# Side-chain swaps in a minibinder for a cupin domain

The target is a cupin type-2 domain-containing protein from the Terrabacteria group.

Target sequence: MAADEFDQIFPLGEKNDSFAQYFTGQSYLAPLASGSVPVSNVSFEPGCRNNWHVHHGTAGGGDQILMCTAGSGWYQAEGEDAVSMEPGTVVRVPAGTKHWHGAKADSWFSHVAFITPGEDVSNEWLEPVTDEVYGRLPPNGANA

Starting binder: MTAEELVKILVKRKLTLRKFKEFLRENPEVAELFEKMEEKFPGLPDYEYALYAIETGQLPDYLENPKGQEILAELLEEVINQ

Co-folded model of the target and the binder:
């Protein structure tokens, strides 16, 4: 499915060239709102996922909210089973949690995302999610 | 200070959000440049992506990519030469 054929309610944005080194596959980033609570729409081509990473923050900052708006994806915290994300799924990732998210192998995936404001908010990119780890997830087209 | 020189400083310093705000307070000339960018570039994709990186505490990650460095230098050049 070509990028212009993936139907969703928020802008696709441009190819995520600035952060591409932290993704396997092609993603797209559309900033939606700026300021104290930056909000973005992120879209992932089938099989695309980000590296393992951690959002840091204190004073209430650094939690990530992910809201799936189109397609089908995975969320996984370190040491836990992957969770299927479908339109309407909301995941709160507490600050300090090592995790990744991305598209299922045969589907595009989009989510709106923001990080809660606070002190010392930052991001720590870690290792890629390997084809071995990713390939152990349920077959293409399977939903939880 | 040239755009290229400032970007090299930012690459070297690896300033997350708090440290970036402190850097601007300590360097009013640089703060003025970012204020001019905020006046000139709202809605421009290159600026909006750089702003997103800054506000989410990802400026160091953004600048690890040479393309991020090039984009920021171009934006800075536009306001230095006003």
């Amino acid at each position: 499915m070509a990028a212009d054929e993936f139907d969703q309610i928020f802008p696709l944005g441009e190819k995520n060239d600035s952060f591409a080194q932290y993704f396997t596959g092609q993603s797209y980033l559309a900033p939606l709102a700026s300021g104290s609570v930056p909000v973005s729409n992120v879209s992932f081509e089938p099989g695309c996922r980000n590296n393992w990473h951690v959002h840091h923050g204190t004073a209430g900052g650094g939690d990530q909210i992910l809201m799936c708006t189109a397609g089908s994806g995975w969320y996984q915290a370190e040491g836990e089973d992957a969770v299927s994300m479908e339109p309407g799924t909301v995941v709160r990732v507490p600050a300090g949690t090592k995790h990744w998210h991305g598209a299922k192998a045969d589907s595009w995936f989009s989510h709106v995302a923001f990080i809660t404001p606070g002190e010392d908010v930052s991001n720590e990119w870690l290792e890629p999610v390997t084809d071995e780890v990713y390939g152990r997830l349920p077959p293409n087209g399977a939903n939880a | 200070m040239t755009a290229e020189e400032l970007v090299k400083i930012l690459v070297k310093r690896k300033l997350t959000l708090r440290k970036f705000k402190e850097f601007l307070r300590e360097n009013p000339e640089v703060a003025e440049l970012f204020e001019k960018m905020e006046e000139k570039f709202p809605g421009l994709p290159d600026y909006e992506y750089a702003l997103y990186a800054i506000e989410t505490g990802q400026l160091p990650d953004y600048l690890e990519n040479p393309k991020g460095q090039e984009i920021l230098a171009e934006l800075l050049e536009e306001v230095i030469n006003q």

All structures and binding changes described here are a computational model's predictions, not experimental observations.

## Mutant 1

Problem: What follows from swapping the binder's E to N at position 55 and D to E at position 61?

Solution: Predicted affinity decreases sharply, so the starting binder remains the parent sequence. Its E55, in helix 4, lies against target S34, G35 and P38 and hydrogen-bonds to G35's backbone. D61, in helix 5, meets target F19, Y22 and W125. The mutant cannot be placed reliably, and either swap could be responsible.

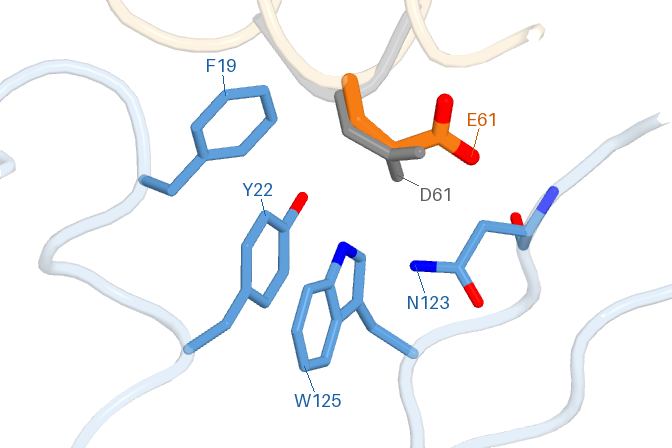
D to E at position 61 (old side chain gray, new orange), beside target F19, Y22 and W125 (blue). Each close-up shows one of several predicted models, with close polar atoms joined by dashes; the discussion ignores those that don't recur across predictions.

## Mutant 2

Problem: How do P to L at position 45 and Q to L at position 58 fare?

Solution: The calculation strongly disfavors them. P45, in helix 4, only grazes target E14, while Q58, in helix 5, rests against target F19 and N123. Leucine may fit either site poorly, but the mutant's pose is uncertain.

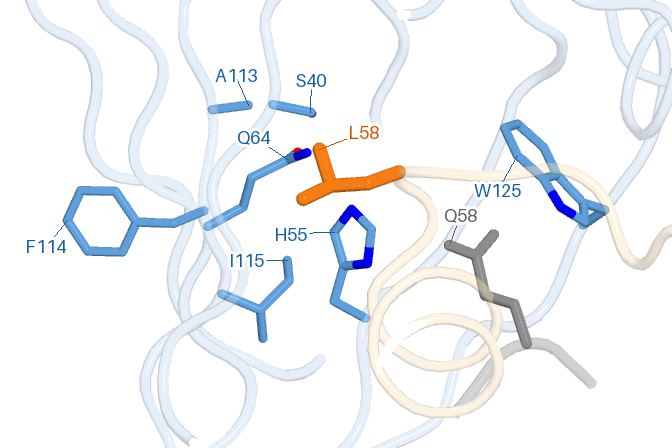
Q to L at position 58, overlaid on the parent's pose, near target H55, I115 and W125.

## Mutant 3

Problem: What about L to F at position 51 with E to D at position 55?

Solution: This mutant comes out far behind in the prediction. L51, in helix 4, merely brushes target S34. Aspartate keeps the charge at 55 but may be too short to reach target G35, though no dependable pose confirms this.

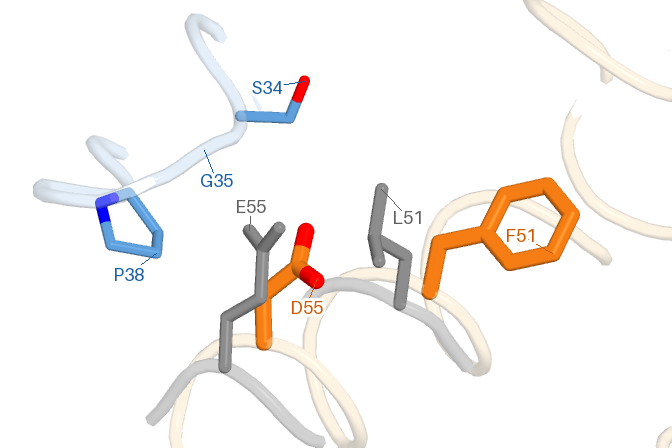
L to F at position 51 and E to D at position 55, with target S34, G35 and P38.

## Mutant 4

Problem: Does Y to F at position 49 matter?

Solution: It is predicted to be very damaging. Y49, in helix 4, hydrogen-bonds to the backbone of target E14 and L29. Phenylalanine lacks the hydroxyl, which may be what anchors a ring here, and no reliable pose emerges.

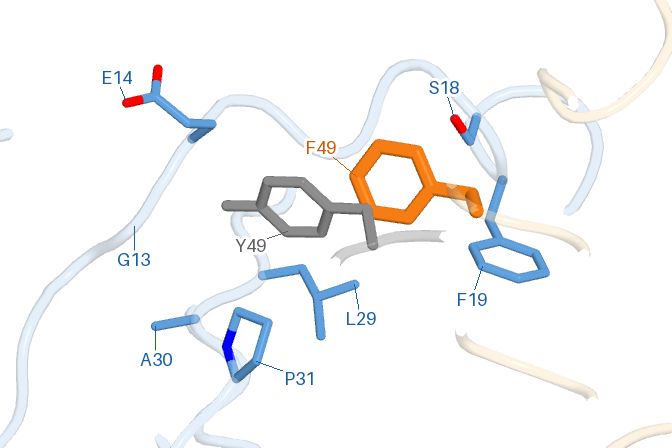
Y to F at position 49, with target E14, L29 and P31.

## Mutant 5

Problem: What do Y to W at position 52 and D to N at position 61 do?

Solution: Predicted affinity increases, and this becomes the parent sequence. In helix 4, W52 gives up tyrosine's contact with target P38 and hydrogen bond to S40, but its larger ring reaches F19 and P31 besides L29 and S40. N61 keeps aspartate's packing, and its amide adds a hydrogen bond to target N123's backbone. Either swap could contribute.

Nearby, binder E48 now meets target P31, and binder Y49 trades its bonds to target E14 and L29 for one to N16.

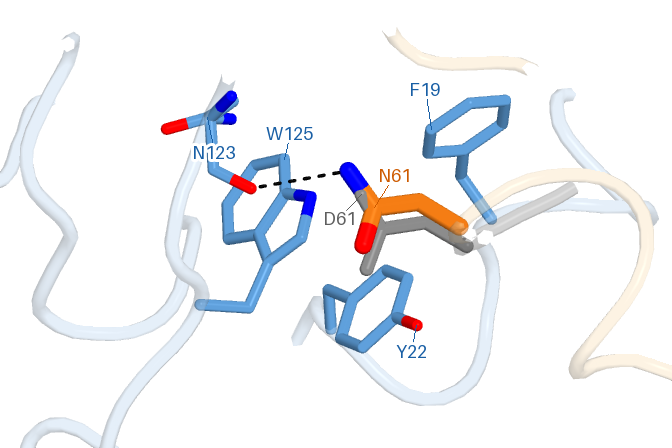
D to N at position 61, with target F19, Y22, N123 and W125.

## Mutant 6

Problem: How do E to Y at position 55, N to Y at position 61 and Y to V at position 62 combine?

Solution: They are heavily disfavored by the calculation, with no trustworthy pose. The tyrosines may disrupt backbone bonds to target G35 and N123, while valine removes a helix 5 ring that covers target S18 and F19.

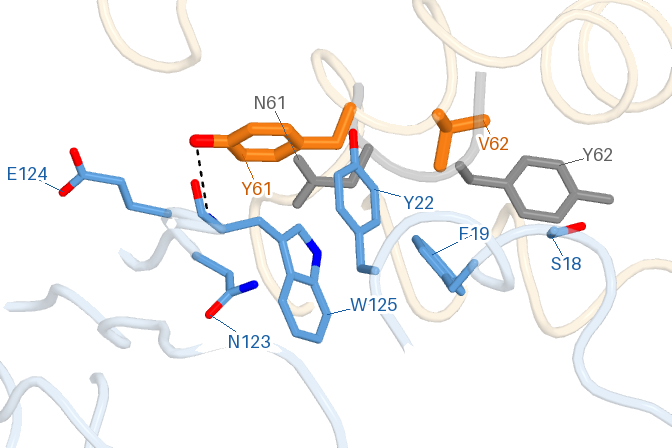
N to Y at position 61 and Y to V at position 62, with target S18, F19 and W125.

## Mutant 7

Problem: What comes of L to S at position 51 and E to Q at position 55?

Solution: Predicted affinity decreases greatly. S51 makes no lasting contact. Q55 keeps target P38 but loses S34 and G35, including the backbone bond, and binder N65 stops packing against target Q21. Glutamate's charge may matter as well as its length.

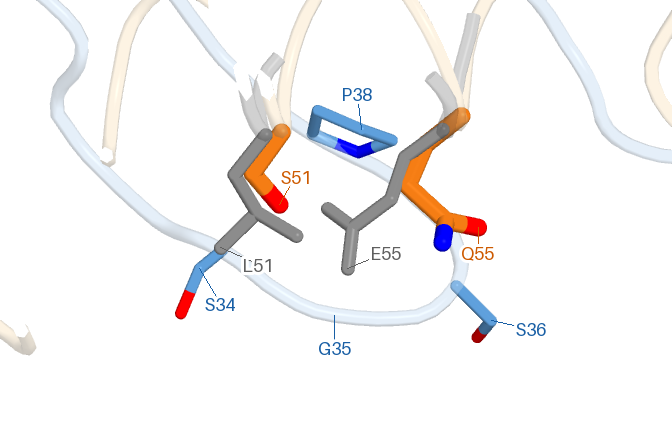
L to S at position 51 and E to Q at position 55, with target S34, G35 and P38.

## Mutant 8

Problem: What is the effect of R to A at position 18?

Solution: The swap is predicted to be tolerated, and the parent sequence stays. Helix 2 loses its salt bridge to target D120, suggesting that this charge pair contributes little.

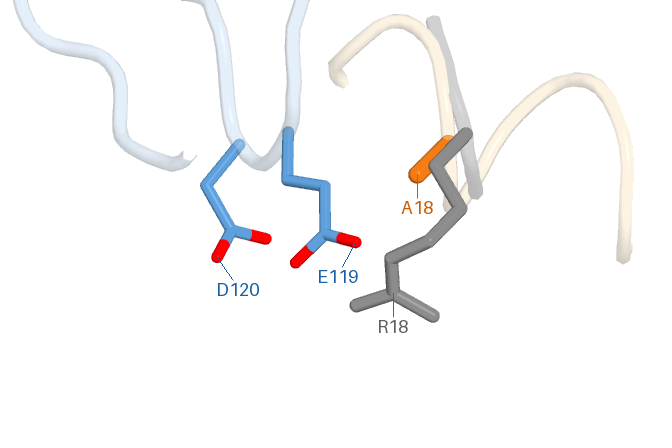
R to A at position 18, with target E119 and D120.

## Mutant 9

Problem: How does E to V at position 48 fare?

Solution: It falls far behind in the prediction. E48, in helix 4, leans on target P31. Valine's branched, nonpolar side chain may suit this spot poorly, but its placement is unresolved.

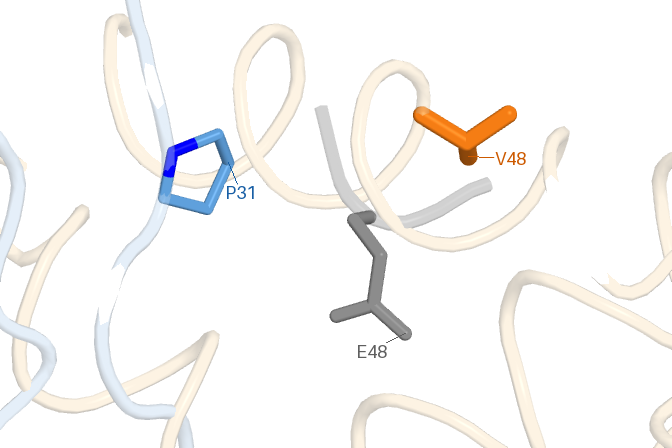
E to V at position 48, overlaid on the parent's pose, beside target P31.

## Mutant 10

Problem: What happens with Q to W at position 58?

Solution: The calculation strongly disfavors it. Q58 sits against target F19 and hydrogen-bonds to N123 and W125. Tryptophan is plausibly too bulky, although the model settles on no clear pose.

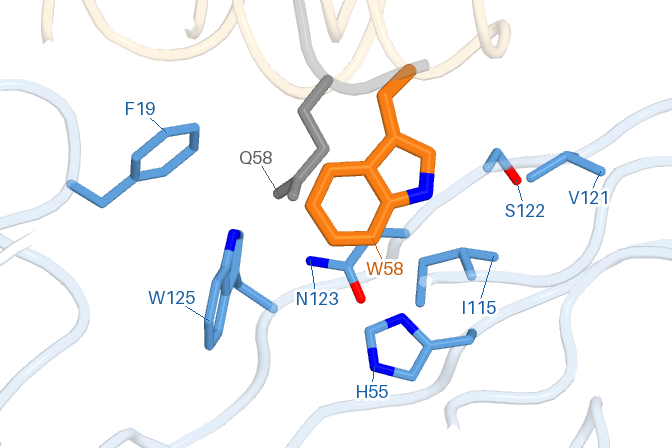
Q to W at position 58, with target F19, N123 and W125.

## Mutant 11

Problem: Does N to I at position 65 change anything?

Solution: Predicted affinity decreases steeply. The binder's loop residue N65 hydrogen-bonds to target Q21 and the backbone of D17 and S18. Isoleucine's side chain cannot form such bonds, a likely explanation, though its pose is uncertain.

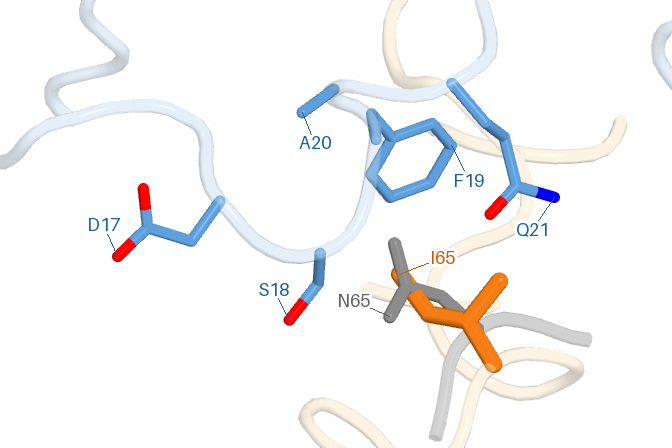
N to I at position 65, overlaid on the parent's pose, with target D17, S18 and Q21.

## Mutant 12

Problem: What about E to D at position 48, L to F at position 51 and Y to A at position 62?

Solution: Together they are predicted to be severely damaging. Alanine cannot replace Y62's broad contact with target S18 and F19, but with simultaneous swaps and no reliable pose, the cause stays open.

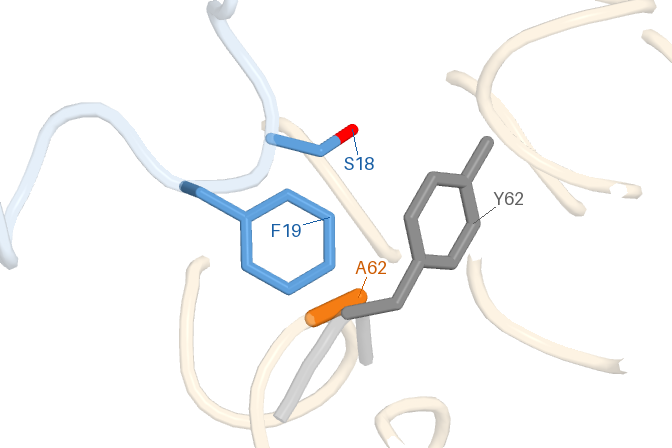
Y to A at position 62, with target S18 and F19.

## Mutant 13

Problem: Where do P to S at position 45, W to Y at position 52 and Q to M at position 58 lead?

Solution: The mutant comes out far behind in the prediction. S45 gains a hydrogen bond to target E14. Y52 regains its earlier contacts but loses target F19 and P31, while M58 keeps its packing without glutamine's hydrogen bonds. Binder E48 leaves target P31, and binder Y49 resumes its earlier bonds, suggesting that residue 52 influences its neighbors.

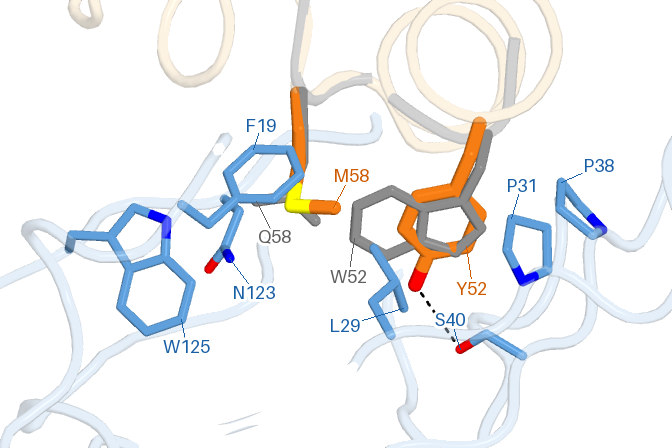
W to Y at position 52 and Q to M at position 58, with target F19, P31, S40 and N123.

## Mutant 14

Problem: What does P to S at position 42 do?

Solution: It is favored by the calculation and joins the parent sequence. Neither residue at this loop position steadily touches the target, so contacts do not explain the gain. Removing proline may relax the backbone.

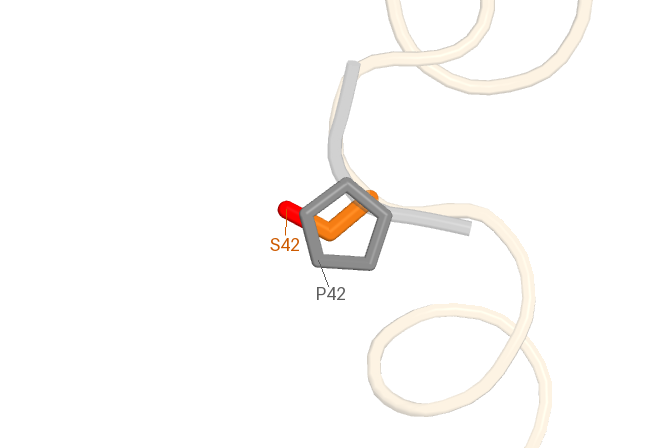
P to S at position 42, with no target residue close enough to draw.

## Mutant 15

Problem: How do R to Q at position 18, E to D at position 48 and Y to V at position 49 fare?

Solution: The set is predicted to be advantageous and is carried forward. Q18 only skims target E119 and D120, losing the salt bridge, while D48 keeps target P31. V49 exchanges tyrosine's contacts with target N16, S18 and F19 for nonpolar packing against L29 and P31. Binder N61 loses target F19. Valine may suit its hydrophobic neighbors, but no swap can be credited alone.

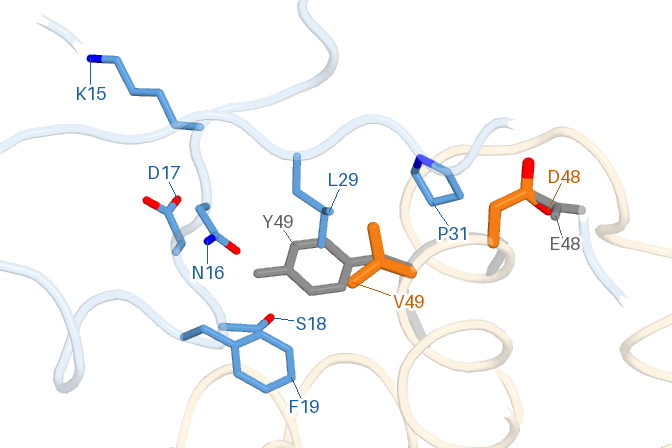
E to D at position 48 and Y to V at position 49, with target N16, L29 and P31.

## Mutant 16

Problem: What does Q to M at position 58 do alone?

Solution: Predicted affinity is about unchanged, and the parent sequence stays. Methionine still rests against target F19 and N123 but loses the hydrogen bonds to N123 and W125. Shape therefore seems more important here than polarity, and mutant 13's loss probably involves its other swaps.

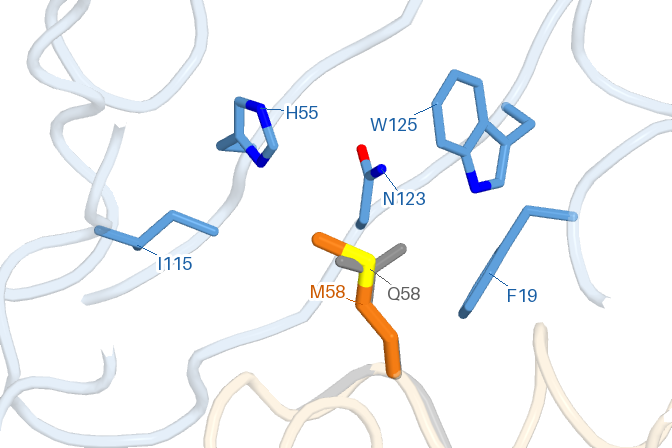
Q to M at position 58, with target F19, N123 and W125.

## What the target wants

The best design combines mutants 5, 14 and 15 and comes out far ahead of the start in the prediction.

Final binder: MTAEELVKILVKRKLTLQKFKEFLRENPEVAELFEKMEEKFSGLPDYDVALWAIETGQLPNYLENPKGQEILAELLEEVINQ

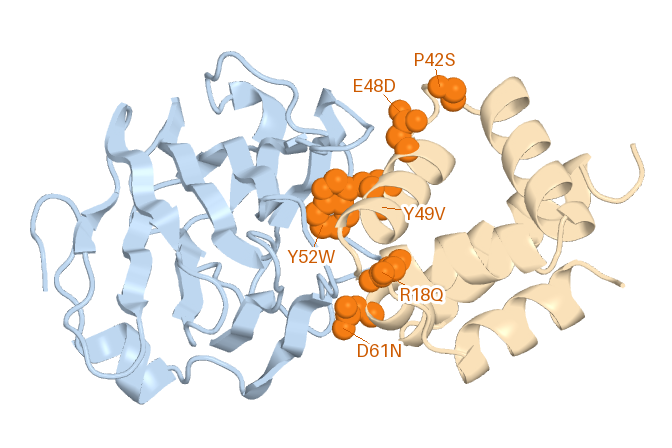
The final complex, with the target pale blue, the binder pale orange and side chains that differ from the start as orange spheres.

On binder helix 4, the predictions favor tryptophan at 52 and valine at 49 against target L29 and P31, each introduced alongside other swaps. They also favor an acidic residue at 48 and glutamate at 55, reaching the backbone of target G35.

On helix 5, they favor slender glutamine or methionine at 58, asparagine at 61 bonding to target N123, and tyrosine at 62 over target S18 and F19. In the binder's loops, they prefer serine at 42 and hydrogen-bonding asparagine at 65. The salt bridge from 18 appears dispensable.

The calculations argue against valine at 48, phenylalanine at 49, tryptophan at 58 and isoleucine at 65. Every mutant replacing binder E55 or Y62 is also strongly disfavored, although each carries other swaps.